The target was the penicillinase repressor from Bacillota.

Target sequence: MKYKKLTQSQLHIMKILWNEKKPMIASDFVQLDSSLNLNSVQSALRSLLKKNYIEVSDIVYSGKVLTRSYIPVVSSEDYASENINGVVKDLLSSNILFQYVESENDIEVIERLQKKLEERKKALERKS

Starting binder sequence: SFEEAKRSAQRVLSRPDATMSELKIQFIDLLPYVDENLSKKQIVELFDLFVDIKEAMERVAAQ

Folding the sequences together gives this model.
Amino acid sequence: MKYKKLTQSQLHIMKILWNEKKPMIASDFVQLDSSLNLNSVQSALRSLLKKNYIEVSDIVYSGKVLTRSYIPVVSSEDYASENINGVVKDLLSSNILFQYVESENDIEVIERLQKKLEERKKALERKS
Amino acid sequence: SFEEAKRSAQRVLSRPDATMSELKIQFIDLLPYVDENLSKKQIVELFDLFVDIKEAMERVAAQ
Repeated sequence: MKYKKLTQSQLHIMKILWNEKKPMIASDFVQLDSSLNLNSVQSALRSLLKKNYIEVSDIVYSGKVLTRSYIPVVSSEDYASENINGVVKDLLSSNILFQYVESENDIEVIERLQKKLEERKKALERKS
Repeated sequence: SFEEAKRSAQRVLSRPDATMSELKIQFIDLLPYVDENLSKKQIVELFDLFVDIKEAMERVAAQ
């Protein structure tokens, strides 16, 4: 895979860019999501630029200060297609899915998973 | 169907009191769609659901 994995915070910034579909400056992210602060946004944008996920679209005024606006270079479709198996692998390899608890719901989860994995195995055998 | 599985997962994810078992079931029910010929929009939706489920499971596990 040519694209480096994003942290949760970096992916959050990318999701905002993909959803807004317009060039954005760092303060725009903070206005859209009050849980973000400007320093964290600027750090994430710098990392995303270095990873070639975004590029500078223009230099614009924010008040009296010139600042960079950004657009995504990597589409949401391309990122999702490249990384969906990775997220599934993370979920399957984590102990969270199989963590022991004394509830009947966790036994049901294990039994459902066994059934789905057997169905997938049979599907792969038919293709070969 | 994918749309039904999506709506079910979204309903569970919208609840702050969603249990670990509910989240696990939604993950398991979405798994078969990884192998299907989904549209580009649906691939993004499925990816986002897995990310949201993973994050929700992490929050519940931290309690």

None of these binders was made or tested, and all structures and binding effects are computed predictions.

The first trial, I25M, ranked worse than the starting design, which served as the reference. I25, on the binder's helix 2, had rested against the target's R112. The methionine variant could not be placed reliably on the target, so there were no new contacts to explain the decline, and isoleucine stayed.

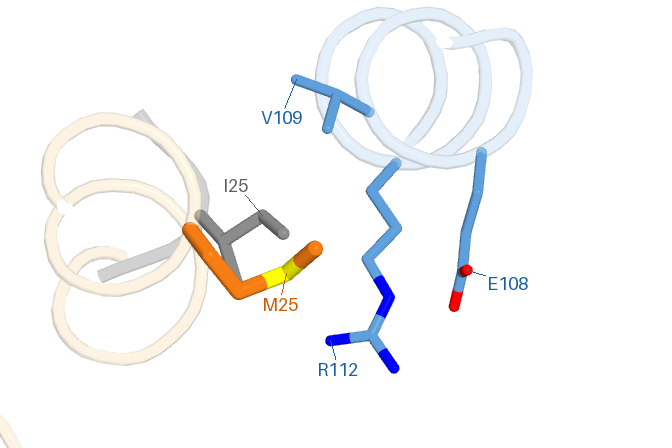
The I25M edit beside target residues E108, V109 and R112, with the old side chain in gray, the new one in orange and the target's residues in blue. These views use one predicted model apiece and draw its polar contacts as dashes; the text goes by what most predictions agree on, which may be fewer bonds.

F47L, on helix 3, was predicted to be harmful and was dropped. The phenylalanine had sat in a largely hydrophobic patch formed by the target's L11, Y79, A80, N83, I84 and V87. With leucine, the modelled binding mode became uncertain, perhaps because a smaller, branched side chain could not cover the same surface as the ring.

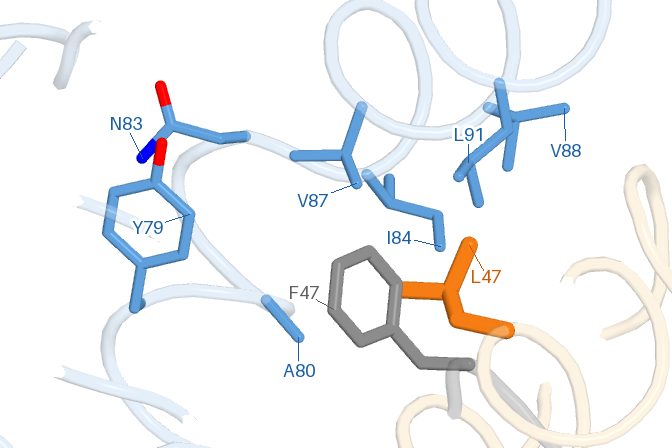
F47L, shown with Y79, A80, N83, I84 and V87 of the target.

At the same position, F47M was expected to reduce affinity, and the reference kept its phenylalanine. Again, no dependable model of the complex emerged. Methionine is hydrophobic and more flexible than leucine, so the pair of results suggested that this patch was sensitive to shape as well as hydrophobicity.

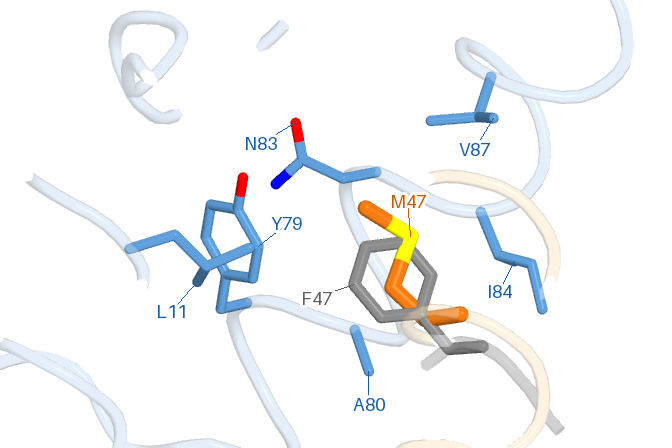
F47M among the target's L11, Y79, A80, N83, I84 and V87.

With S21R, predicted binding improved, and this variant became the reference. The serine, on helix 2, had only grazed the target's D106 and V109, whereas arginine reached far enough to form a salt bridge with the target's E108. A long, positive side chain plausibly suited this acidic stretch. Farther along the helix, the binder's D35 also settled against the target's R120.

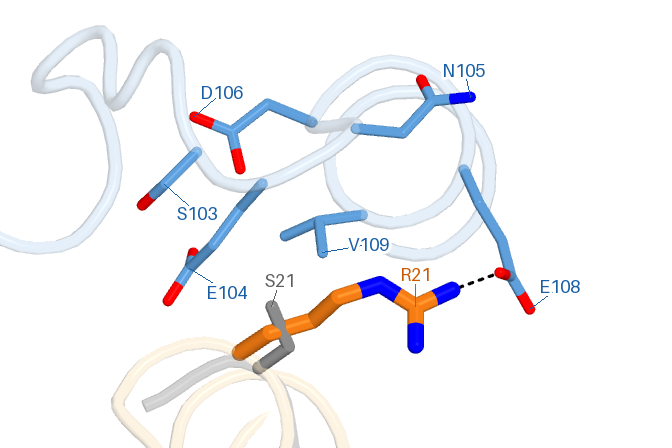
S21R near target residues E104, D106, E108 and V109.

F47L was then made in the binder carrying R21, where it ranked far worse and was discarded. As before, replacing the ring that lay against the target's Y79, I84 and their neighbours left the binder without a trustworthy placement. The new arginine on helix 2 evidently could not compensate.

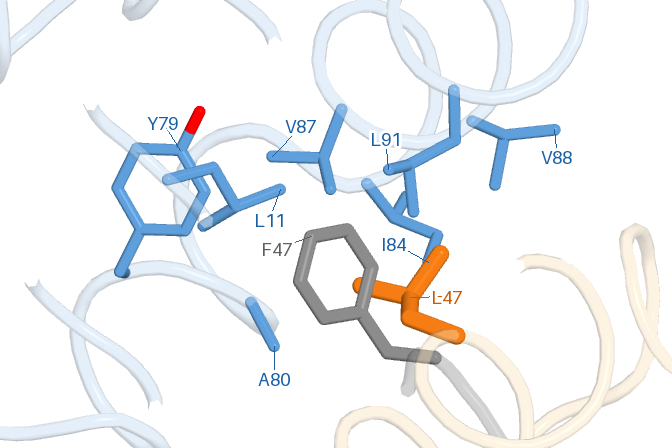
F47L in the R21 background, with the target's L11, Y79, A80, I84 and V87.

D35E left predicted binding essentially unchanged, so the reference retained D35. Aspartate had both leaned on the target's R120 and formed a salt bridge with it. Glutamate gave up the close packing but preserved the bridge, suggesting that this charge pair on helix 2 could accommodate an extra methylene.

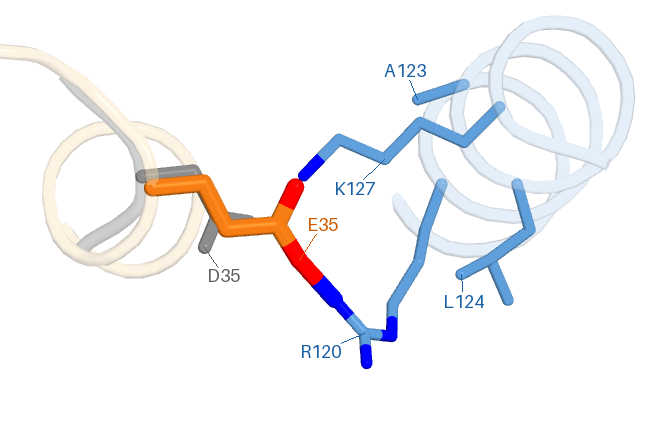
D35E alongside R120, A123, L124 and K127 of the target.

The D29Q variant was expected to be a weaker binder and was set aside. D29, on helix 2, had paired with the target's positively charged R112, but glutamine found no lasting partner. Losses spread along the helix: the binder's R21 lost its bridge to target E108, and the binder's I25 and P32 came away from target R112 and K116, respectively. The link to R112 may have helped seat this whole stretch.

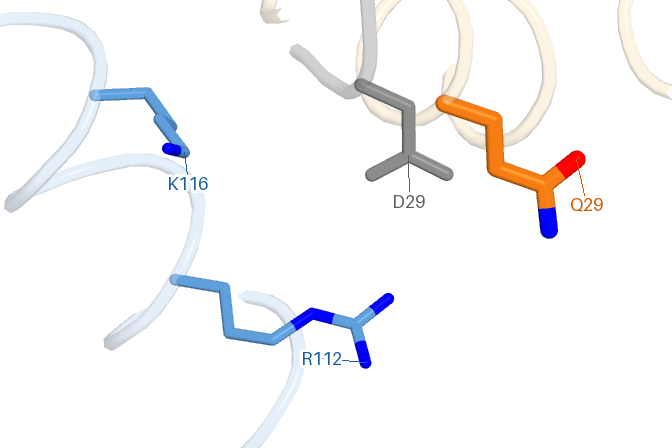
D29Q with the target's R112 and K116.

K24V ranked far better and was carried forward with S21R as the new reference. The lysine, on helix 2, had looked well occupied, with a hydrogen bond to the backbone of target I96, packing against target L97 and V109, and a salt bridge to target D106. Valine simply nestled against the target's L97 and Y100.

The surrounding contacts shifted too. The binder's R21 switched its salt bridge from target E108 to E104 and lay against target Y100 and V109, while the binder's F27 and I28 lost contact with target L97 and R112, respectively. A compact nonpolar residue probably avoided the cost of partly burying a charge and left room for R21 to fit more closely.

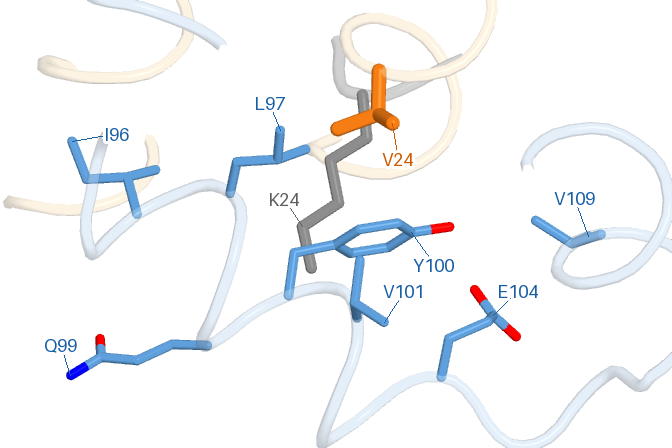
K24V surrounded by target residues I96, L97, Y100, E104 and V109.

I25E was predicted to be harmless but offered no clear gain, and it was not kept. Isoleucine's packing against the target's R112 gave way to a salt bridge with the same residue. The binder's F27 also picked up target V88, and its D29 formed a bridge to target K116. Given the earlier methionine result, this position seemed to accept either compact packing or charge pairing, though not just any hydrophobic chain.

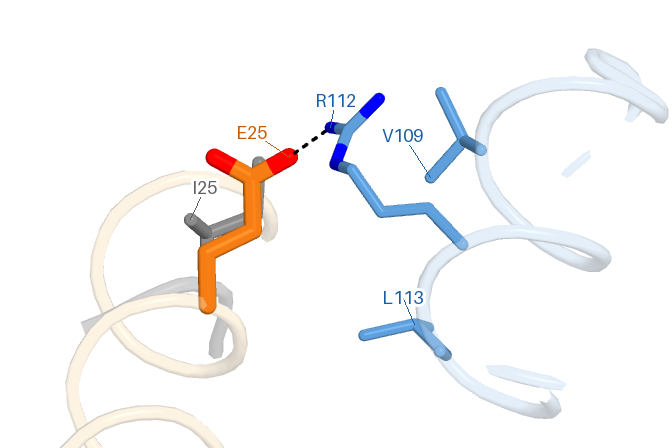
I25E next to the target's V109, R112 and L113.

R21E sharply reduced predicted binding, and arginine remained in the reference. Glutamate still touched the target's Y100 and V109, but the salt bridge was gone and a negative charge now sat close to the target's E104 and D106. On helix 3, the binder's M57 also lost contact with target L97. Since the local packing survived, the likeliest cause was the change from attraction to repulsion.

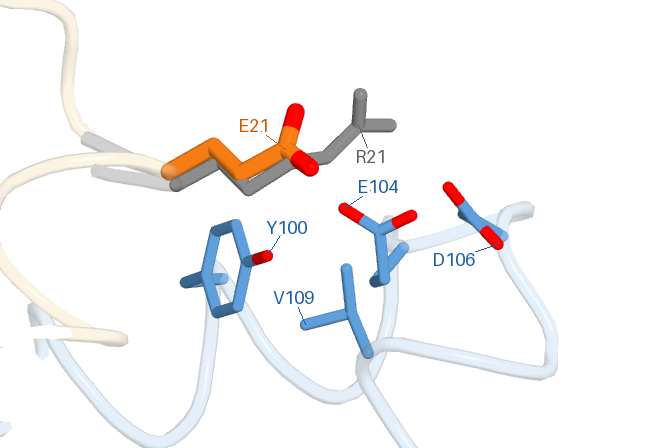
R21E with Y100, E104, D106 and V109 of the target.

I28F was expected to enhance affinity, and it joined S21R and K24V in the reference. From the middle of helix 2, isoleucine had contacted the target's L113 and K116. Phenylalanine held on to these and extended to the target's L97 and L117, apparently filling hydrophobic space that the smaller residue had left open. Nearby, the binder's I25 gained packing against target V109, as did its P32 against target K116.

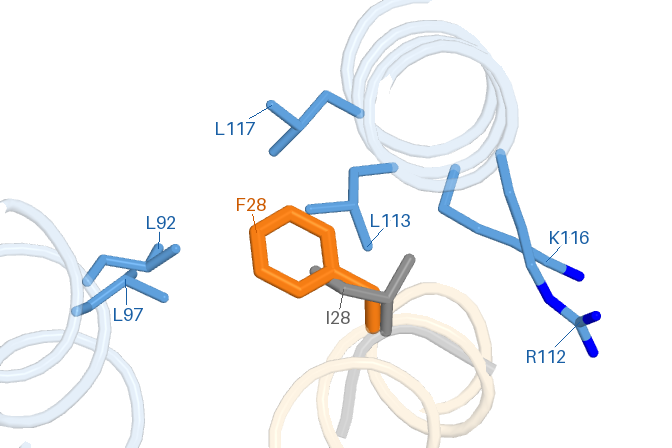
I28F amid target residues L97, L113, K116 and L117.

The L46V variant ranked about level with the reference and did not replace it. Leucine, on helix 3, had packed against the target's I84, which the shorter valine scarcely reached. That contact seemed to matter little, possibly because the binder's F47 and F50 also covered I84.

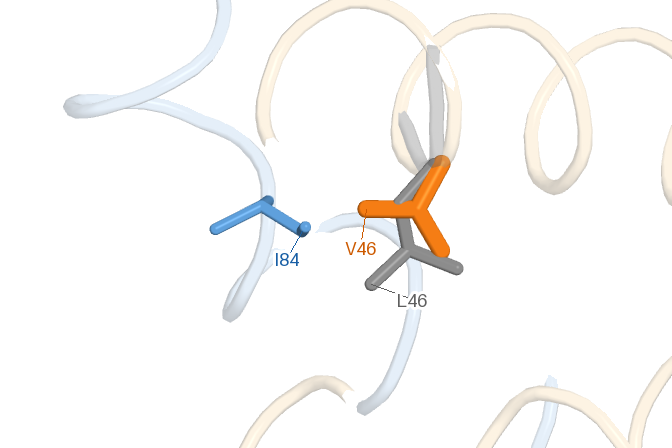
L46V opposite the target's I84.

Predicted binding was about the same with D29N, so aspartate stayed. The salt bridge to the target's R112 became a hydrogen bond, while the binder's I25 drew away from target V109 and R112, and its P32 from target K116. Asparagine thus kept a link to R112 that glutamine had lost, although in an earlier reference. Side-chain length and a well-placed polar group may have counted for more here than charge.

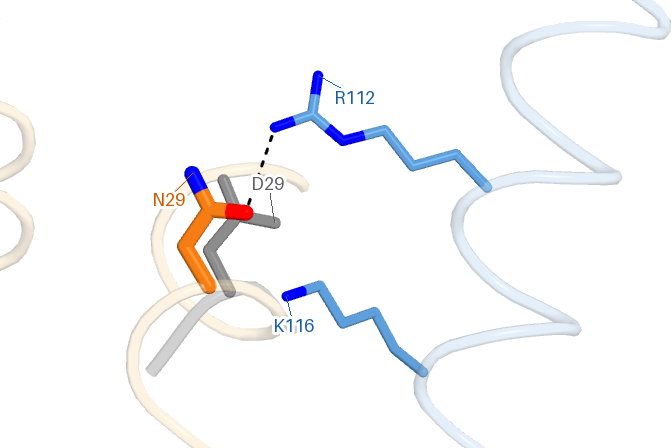
D29N beside target residues R112 and K116.

F47H was predicted to be harmless, with no advantage that would displace phenylalanine. Histidine remained against the target's Y79, A80, N83 and I84 and added a hydrogen bond to N83, but no longer reached L11 or V87. The binder's V44 and V51 gained contact with target A80 and V87, respectively, while its F50 lost target V87 and its K54 lost target D90. Set against leucine and methionine, both tried in earlier references, the result pointed to a flat aromatic ring as the useful feature, with the hydrogen bond perhaps offsetting some lost packing.

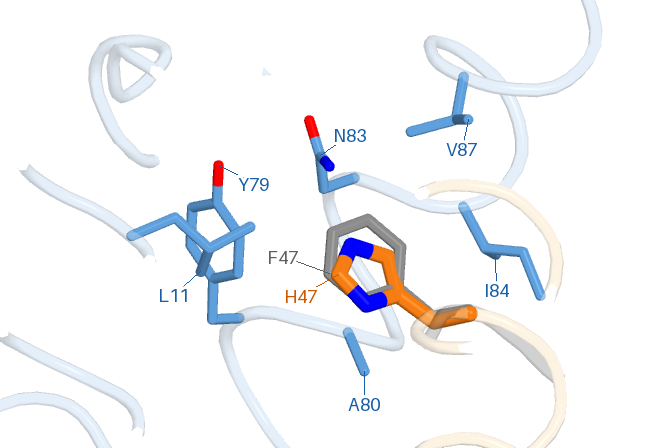
F47H with L11, Y79, A80, N83, I84 and V87 of the target.

P32N made no appreciable difference to predicted binding and was not adopted. Proline, on helix 2, had rested on the target's K116, whereas asparagine hydrogen-bonded to the target's E119. Packing also fell away between binder I25 and target V109, and between binder D35 and target A123. The new polar contact may have roughly balanced those losses.

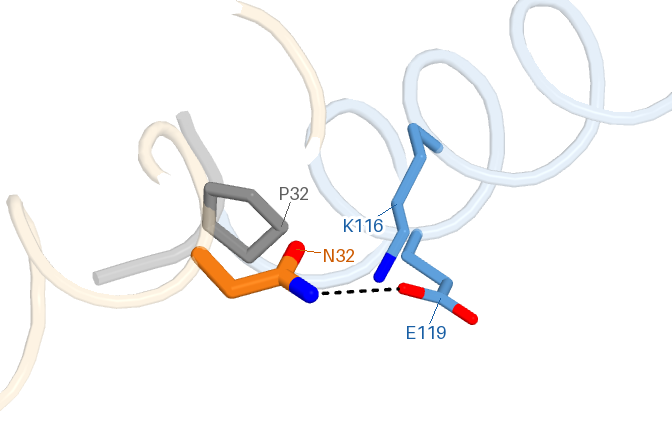
P32N near the target's K116 and E119.

M57I ranked much the same as the reference, which kept its methionine. That side chain, late in helix 3, had spanned the target's L91 and I96. Isoleucine touched only I96, and the binder's F50 also parted from target L91. These particular contacts with L91 appeared to be dispensable.

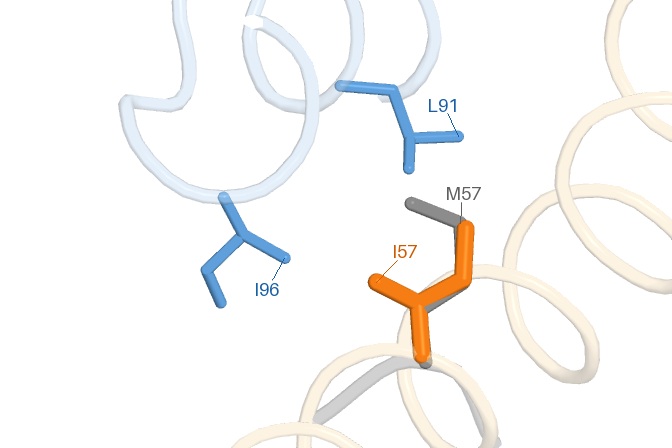
M57I alongside target residues L91 and I96.

The best design overall carried S21R, K24V and I28F. It ranked far better than the start, and its interface was predicted with confidence.

Final binder sequence: SFEEAKRSAQRVLSRPDATMRELVIQFFDLLPYVDENLSKKQIVELFDLFVDIKEAMERVAAQ

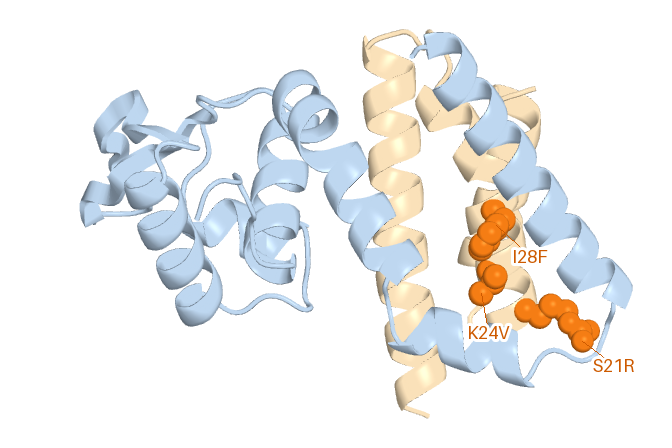
The whole final complex, with the target in pale blue, the binder in pale orange and the side chains from S21R, K24V and I28F as orange spheres.

Taken together, the predictions favored a binder that presented a hydrophobic face on helices 2 and 3, bordered by complementary polar groups. On helix 2, that meant a small nonpolar residue at 24 against the target's L97 and Y100, a large aromatic at 28 among the target's L97, L113 and L117, and a long positive side chain at 21 beside the target's acidic loop. On helix 3, it meant a ring at 47, either phenylalanine or histidine, for the patch around the target's Y79 and I84. The binder's F27 and F50 also lay in the modelled hydrophobic interface, but were never varied.

At the margins, the predictions favored a short polar residue at binder position 29, aspartate or asparagine, able to engage the target's R112. They tolerated isoleucine or glutamate at 25, proline or asparagine at 32, either acid at 35, and shorter hydrophobic residues at 46 and 57. The choices to avoid, by these predictions, were above all a negative charge at 21, lysine at 24 and an aliphatic replacement for the ring at 47, followed by methionine at 25 and glutamine at 29.